# Nanobody substitutions against Carlavirus triple gene block protein 1

The target is triple gene block protein 1, from a plant virus of the genus Carlavirus.

Target sequence: MDVLIKLALERGFDRIHSNYSGCAVFHCVPGAGKTTLIRDLLQRDSRFQALTFGVVDKQSLSGRRIKGPSERLEEGKLTIVDEYTEGDWEIYKPIALFGDPIQSCNLSRVKPSNFECRRTFRFGRQTCALLGRLGFHITSEFDDEVIIGDVFSIEPEGLIIAFEPEVKELLEDHGCDYSEPCALRGRTTKAVTFITASESIPESLAHLFFIALTRHQEKLIVLSRNATFGAT

The site spans helices, strands and loops, and the binder is a nanobody, numbered sequentially like the target.

Starting binder: QVQLVESGGGLVQPGGSLRLSCAASRSVSTFILMGWYRQAPGKERESVASHVSGGSPEYADSVKGRFTISRDNAKNTVYLQMNSLKPEDTAVYYCTTLTLRSGFTSWGQGTQVTVSS

Predicted structure:
Amino acid sequence: MDVLIKLALERGFDRIHSNYSGCAVFHCVPGAGKTTLIRDLLQRDSRFQALTFGVVDKQSLSGRRIKGPSERLEEGKLTIVDEYTEGDWEIYKPIALFGDPIQSCNLSRVKPSNFECRRTFRFGRQTCALLGRLGFHITSEFDDEVIIGDVFSIEPEGLIIAFEPEVKELLEDHGCDYSEPCALRGRTTKAVTFITASESIPESLAHLFFIALTRHQEKLIVLSRNATFGAT
Amino acid sequence: QVQLVESGGGLVQPGGSLRLSCAASRSVSTFILMGWYRQAPGKERESVASHVSGGSPEYADSVKGRFTISRDNAKNTVYLQMNSLKPEDTAVYYCTTLTLRSGFTSWGQGTQVTVSS
């Protein structure tokens, strides 16, 4: 436990409260480096093992990698579960849970956090400023580019994301490929164009908007009618 | 930012009851998680009660059967009913919440509960 907490604090996690009764909960934002943190822990200390309900690591000669839920875990090791809201983590009797509540598909599984990290290494300050106007509080030390424009005036770049039915119809009518946010959990690309019919984010859809706005590393284009998304 | 304001603390005798209230600046129906934490003098902050949306309330073992968390959506208020109070329950009690928008814990400033003869 102490090695994990020390590493998390070094990586920009803040302590929220210390009463975790043998299982500490770590919440972070997209691109906060939680996967890298867990991998580094596994390399530093052979007492730990990890699994995820998300994307598993490739096989390695050491076997010290993030495993899938169907893989055999070693007895006597300290277990970490990543993406904990996405599966039945209790059976593994973990000492730590990692997740991002905003992106979670099952909100009823969210637990109170002991440690939180609001810093991203994936996208930059322009995206963080847009997210801030939308009520999401994330920080970055990196630069990126955000363009907010009219859907008929600006050419899409990179991966096109849409999920609203009327937007999907428009794209399909014009033979344009797109991806929905649900298919993009855990994925990252250089440039994204998000096309939306909304000017603001309905609370019931917040997770879809959040995923759509956080897949890029360098450039985010948000297209809407009359460039009105996030204008307020 | 969600603004949270606790009230209802005070001095009470052992065996007594108090009802803590937490007024929220946003609709409590949008909360993923609502909770109460406490910090006694010289101790670390601990979870007392929490209620995740769509789930059952959870309680610390030390308060099970004595404390009840609830909410009133119409009043934008979260409650902690505290019965059979003990001197060990003396602490500052904090209301906490996690919303879809924030994704992170918000705290009130706390209300003092003192259980003393």

Nothing here is measured: structures and binding effects are all computed. Each trial alters the incumbent, the best design so far.

## Trial 1: L33P, G55S and R101P

Q: Binder L33 (CDR1) packs against target K111 and P112, and G55 (CDR2) grazes S108. Binder R101 (CDR3) hydrogen-bonds to the target's L134 and I201 backbones, rests on G135 and F136, and salt-bridges to E203. Do L33P, G55S and R101P make a better predicted binder?

A: No, a far poorer one, and the incumbent stays. The complex cannot be modelled reliably. Prolines may distort the loops, but no single substitution can be blamed.

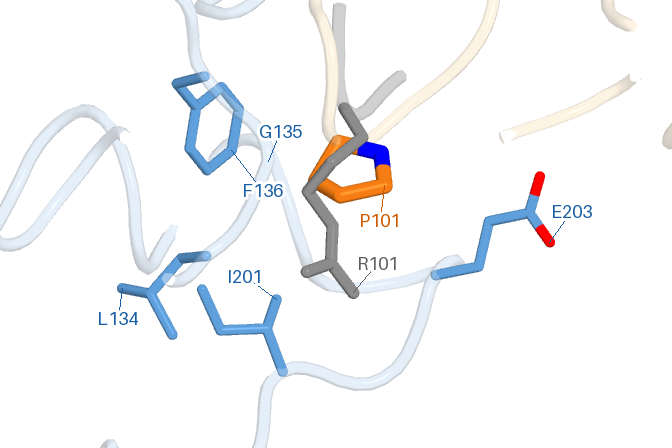
R101P beside target L134, G135, F136, I201 and E203, with the old side chain gray, the new one orange and target residues blue. Dashes in these pictures mark polar contacts in a single prediction; the discussion ignores those that don't recur across predictions.

## Trial 2: T105K

Q: Binder T105 (CDR3) touches target I16 and hydrogen-bonds to S113 and E116. Does T105K increase, decrease or preserve predicted binding?

A: It decreases it, so threonine stays. No dependable binding arrangement emerges. Lysine is probably too long to replace threonine's close hydrogen bonds.

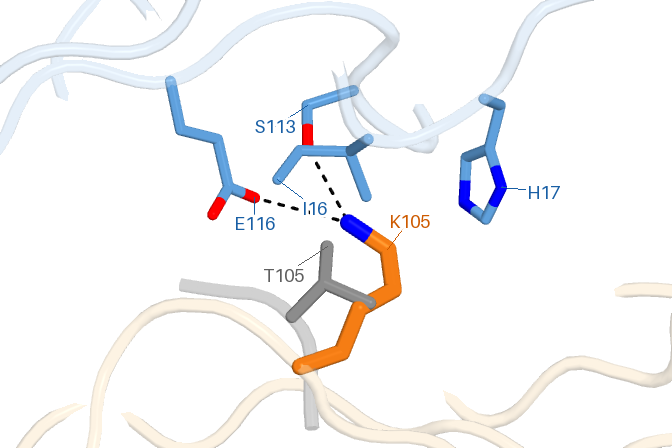
T105K with target I16, H17, S113 and E116.

## Trial 3: F104W

Q: Binder F104 (CDR3) lies against target H27, C28, V29, E116, C117 and R118. If we introduce F104W, does predicted binding go down?

A: Yes, it drops, and phenylalanine stays. Tryptophan keeps only target E116, C117 and R118, and binder E58 loses its salt bridge to target K111. The larger ring seems to fit poorly and shift the binder.

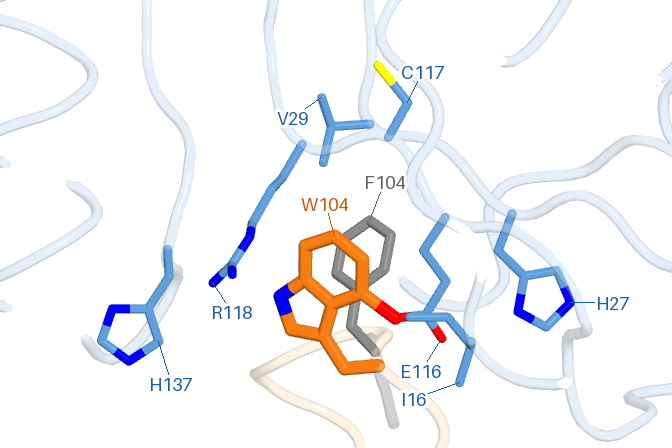
F104W with target H27, V29, E116, C117 and R118.

## Trial 4: L98M

Q: Binder L98 (CDR3) contacts target P101. Is it true that the L98M variant is predicted to bind more poorly?

A: No, it is predicted to bind more strongly and becomes the incumbent. Methionine keeps target P101 and adds V110, probably because its longer, flexible chain can span both nonpolar residues.

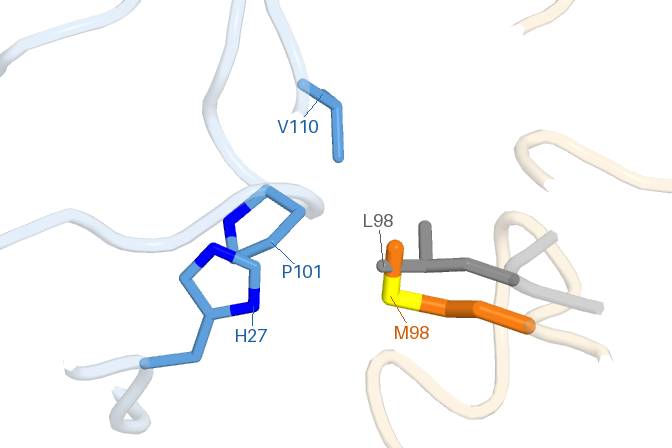
L98M with target H27, P101 and V110.

## Trial 5: F104E

Q: Binder F104 now rests on target V29, E116, C117 and R118. With F104E as the only difference, would predicted binding remain the same?

A: No, it would decrease, so F104 remains. Glutamate salt-bridges to target R118 and hydrogen-bonds to H137, but leaves V29, E116 and C117. The polar gains apparently cannot repay the lost ring packing.

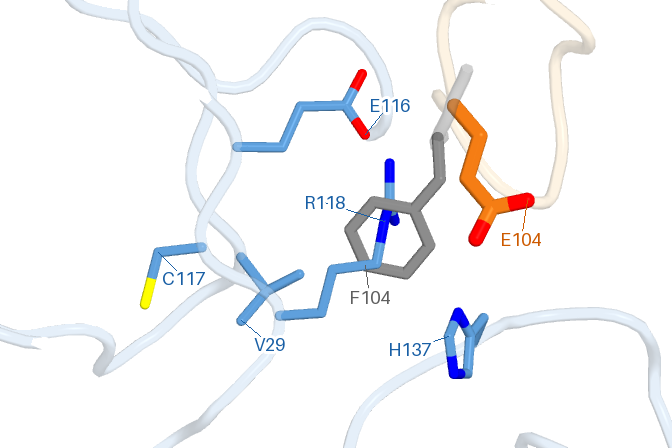
F104E with target V29, E116, C117, R118 and H137.

## Trial 6: L100F

Q: Binder L100 (CDR3) sits against target L107, E203 and A206. Is the L100F version a better predicted binder?

A: No, it is poorer and is set aside. Phenylalanine keeps target L107 and A206 but loses E203, while binder R101 stops packing against target I201. The rigid ring may displace its neighbour.

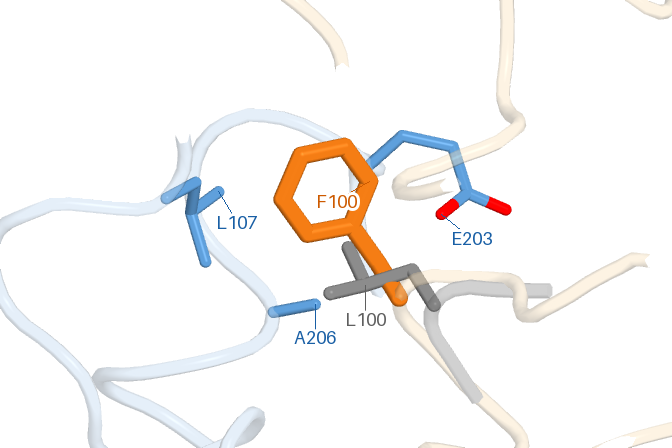
L100F with target L107, E203 and A206.

## Trial 7: L100R

Q: Binder L100 still touches target L107, E203 and A206. Is predicted binding increased, decreased or unchanged by L100R?

A: Increased, making this the incumbent. Arginine lies along target I102 and L107 and hydrogen-bonds to H207 and the S104 backbone. Its flexible stem likely preserves nonpolar packing while its tip makes bonds that leucine and phenylalanine side chains cannot.

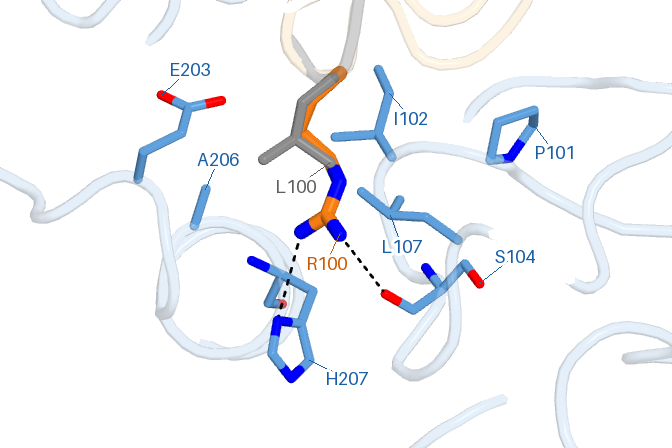
L100R with target I102, S104, L107, E203, A206 and H207.

## Trial 8: L33R, G54S and F104Y

Q: Binder L33 contacts target P112, G54 (CDR2) brushes S108, and F104 covers C28, V29, E116, C117 and R118. Do L33R, G54S and F104Y lower predicted binding?

A: Yes, it drops, and none is kept. Binder R33 packs against target K111 and P112 and hydrogen-bonds to the V110 backbone, while S54 still only brushes S108. Binder Y104 loses target C28 and C117, making it a plausible but unproven cause.

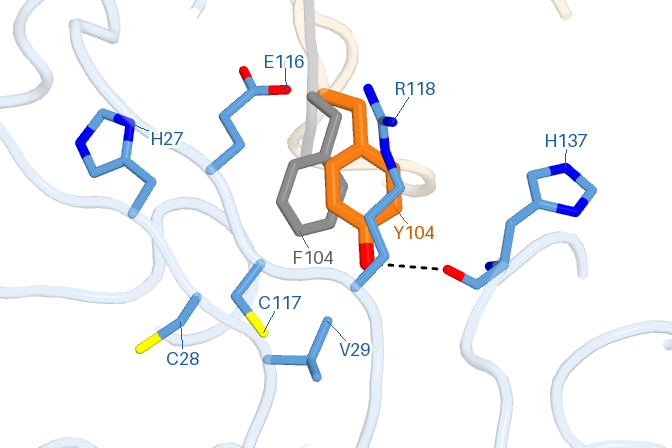
F104Y with target C28, V29, E116, C117 and R118.

## Trial 9: V28I

Q: Binder V28 (CDR1) makes no lasting contact with the target. Would a colleague be right to expect weaker binding from V28I?

A: No, predicted binding is comparable, and the incumbent stays. Isoleucine also stays clear of the target, so its extra carbon probably has little to act on.

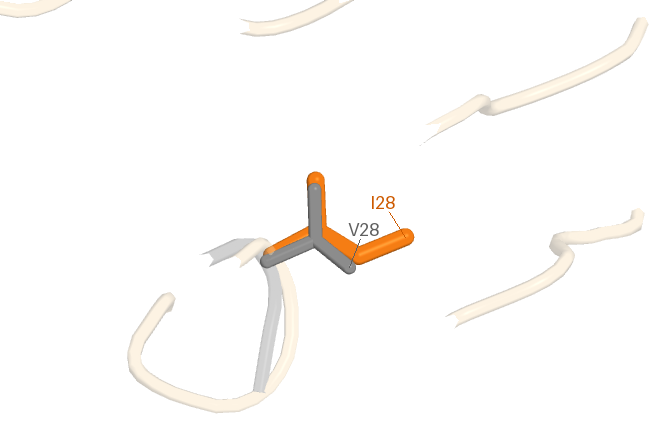
V28I, with no target residue close enough to draw.

## Trial 10: L33Y, R100I and S102Y

Q: Binder L33 touches target P112, and S102 (CDR3) skims I102. Binder R100 packs against target I102 and L107 and hydrogen-bonds to S104 and H207. Would predicted binding remain the same with L33Y, R100I and S102Y?

A: No, it would fall sharply, so all are discarded. Binder Y33 keeps target P112, Y102 meets G135, and I100 retains only L107. Losing arginine's hydrogen bonds probably contributes, though the tyrosines may also matter.

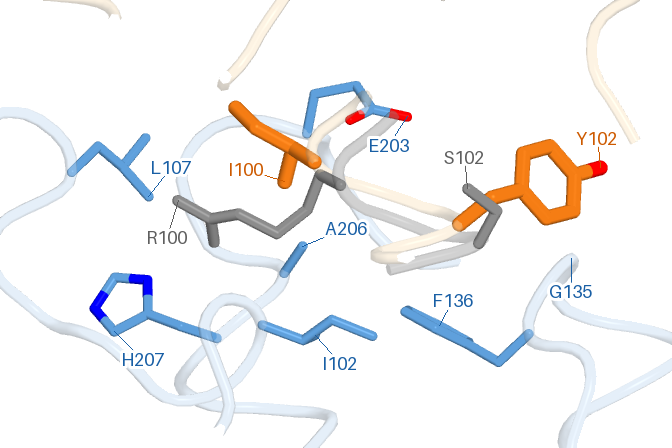
R100I and S102Y with target I102, L107, G135 and H207.

## Trial 11: R101P

Q: Binder R101 engages the target's L134 and I201 backbones, the G135 and F136 surface, and the charge of E203. Does R101P alone give a better predicted binder?

A: No, a poorer one, so arginine stays. Proline still contacts target G135 and F136, but the hydrogen bonds and salt bridge disappear, which likely explains the decline.

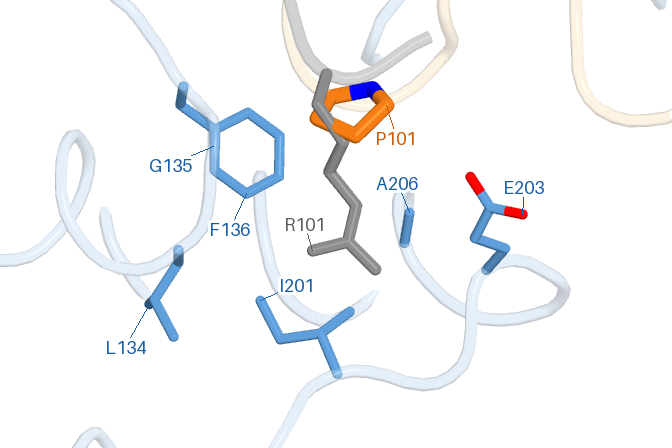
R101P with target L134, G135, F136, I201 and E203.

## Trial 12: T30S

Q: Binder T30 (CDR1) has no consistent partner on the target. How should the predicted effect of T30S be classified?

A: As essentially unchanged, and threonine is retained. Serine finds no partner either. Binder R100 gains contact with target E203, and T105 with I16, without evident benefit.

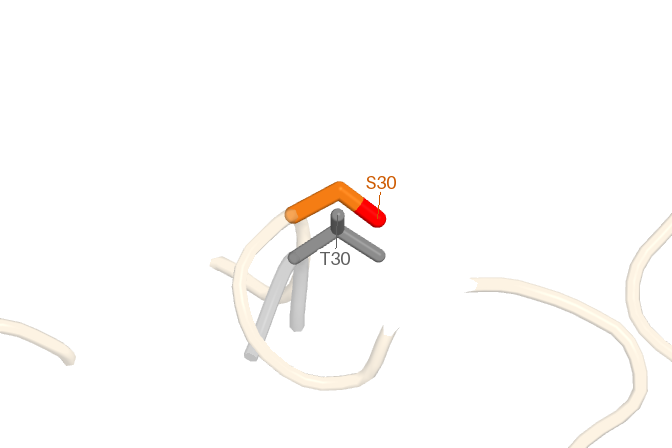
T30S, with no target residue near enough to show.

## Trial 13: V52T

Q: Binder V52 (CDR2) rests against target S108 and V110. If we introduce V52T, does predicted binding fall?

A: No, it holds about steady, and valine stays. The similarly shaped threonine keeps those contacts and hydrogen-bonds to the target's S108 backbone. That bond may merely offset the cost of taking a hydroxyl out of water.

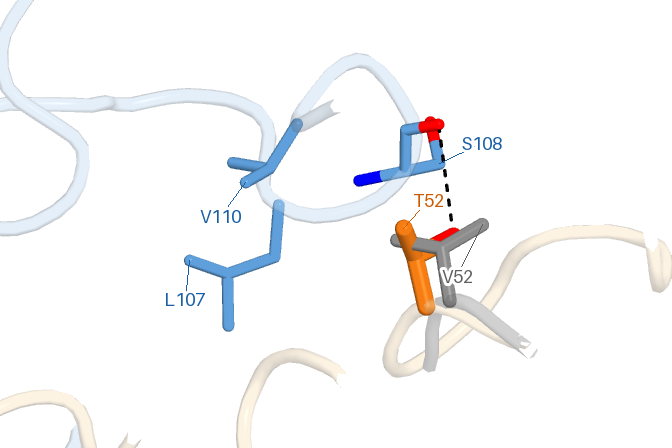
V52T with target L107, S108 and V110.

## Trial 14: V28I, G55Q and G103T

Q: Binder V28 and G55 now lack stable target contacts, and G103 (CDR3) only grazes target P101 and I102. Is it true that V28I, G55Q and G103T together weaken predicted binding?

A: No, they strengthen it, and all carry forward. Binder Q55 hydrogen-bonds to the target's S108 and V110 backbones, T103 packs against P101 and I102, and I28 remains out of contact. In the framework, binder S47 gains contacts with target H17 and N19, while Y37 loses its hydrogen bond to H17. Since V28I alone changes little, the replaced glycines are the likelier source of the gain, but their effects cannot be separated.

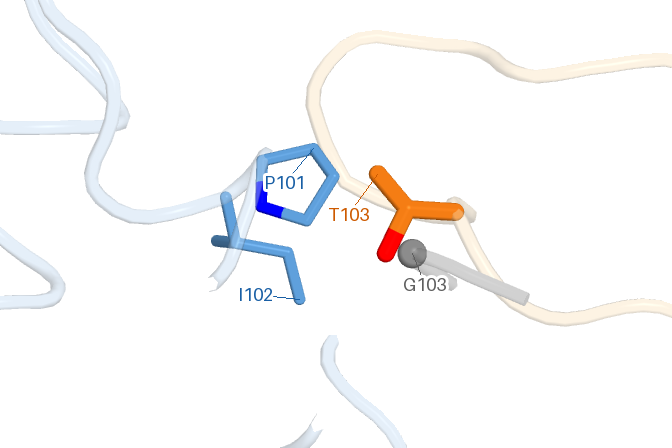
G103T with target P101 and I102.

## The final design

The overall best carries V28I, G55Q, L98M, L100R and G103T. It is predicted to bind far better than the starting design, with moderate confidence in the modelled interface.

Final binder: QVQLVESGGGLVQPGGSLRLSCAASRSISTFILMGWYRQAPGKERESVASHVSGQSPEYADSVKGRFTISRDNAKNTVYLQMNSLKPEDTAVYYCTTMTRRSTFTSWGQGTQVTVSS

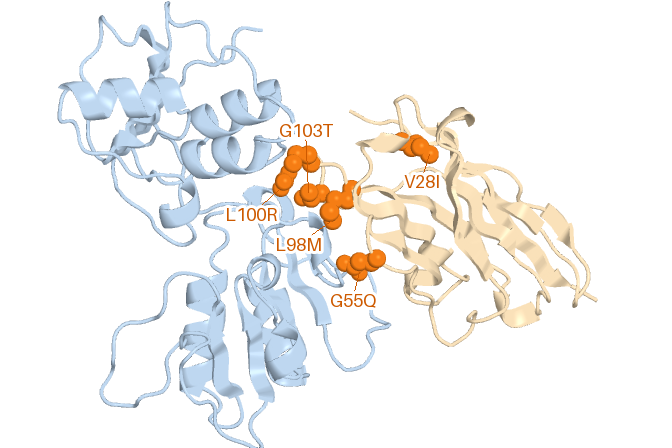
The whole final complex, with the target pale blue, the binder pale orange and side chains that differ from the start as orange spheres.

## What this target wants

The predictions favor an interface carried by the binder's CDR3. Position 98 suits flexible, nonpolar methionine across target P101 and V110. Position 100 suits arginine, whose stem packs on target L107 while it hydrogen-bonds to the backbone around S104. Binder R101 pairs with target E203 and nearby backbone, F104 supplies a nonpolar ring against V29, E116 and R118, and short, polar T105 bonds to E116.

Glutamine at binder position 55 and threonine at 103 are favored as part of a combination. The conservative substitutions tried at 28, 30 and 52 make little predicted difference, and position 33 is never tested alone.

The predictions argue against phenylalanine at binder position 100, proline at 101, tryptophan or glutamate at 104, and lysine at 105. They also caution against trading well-fitted packing for a new salt bridge.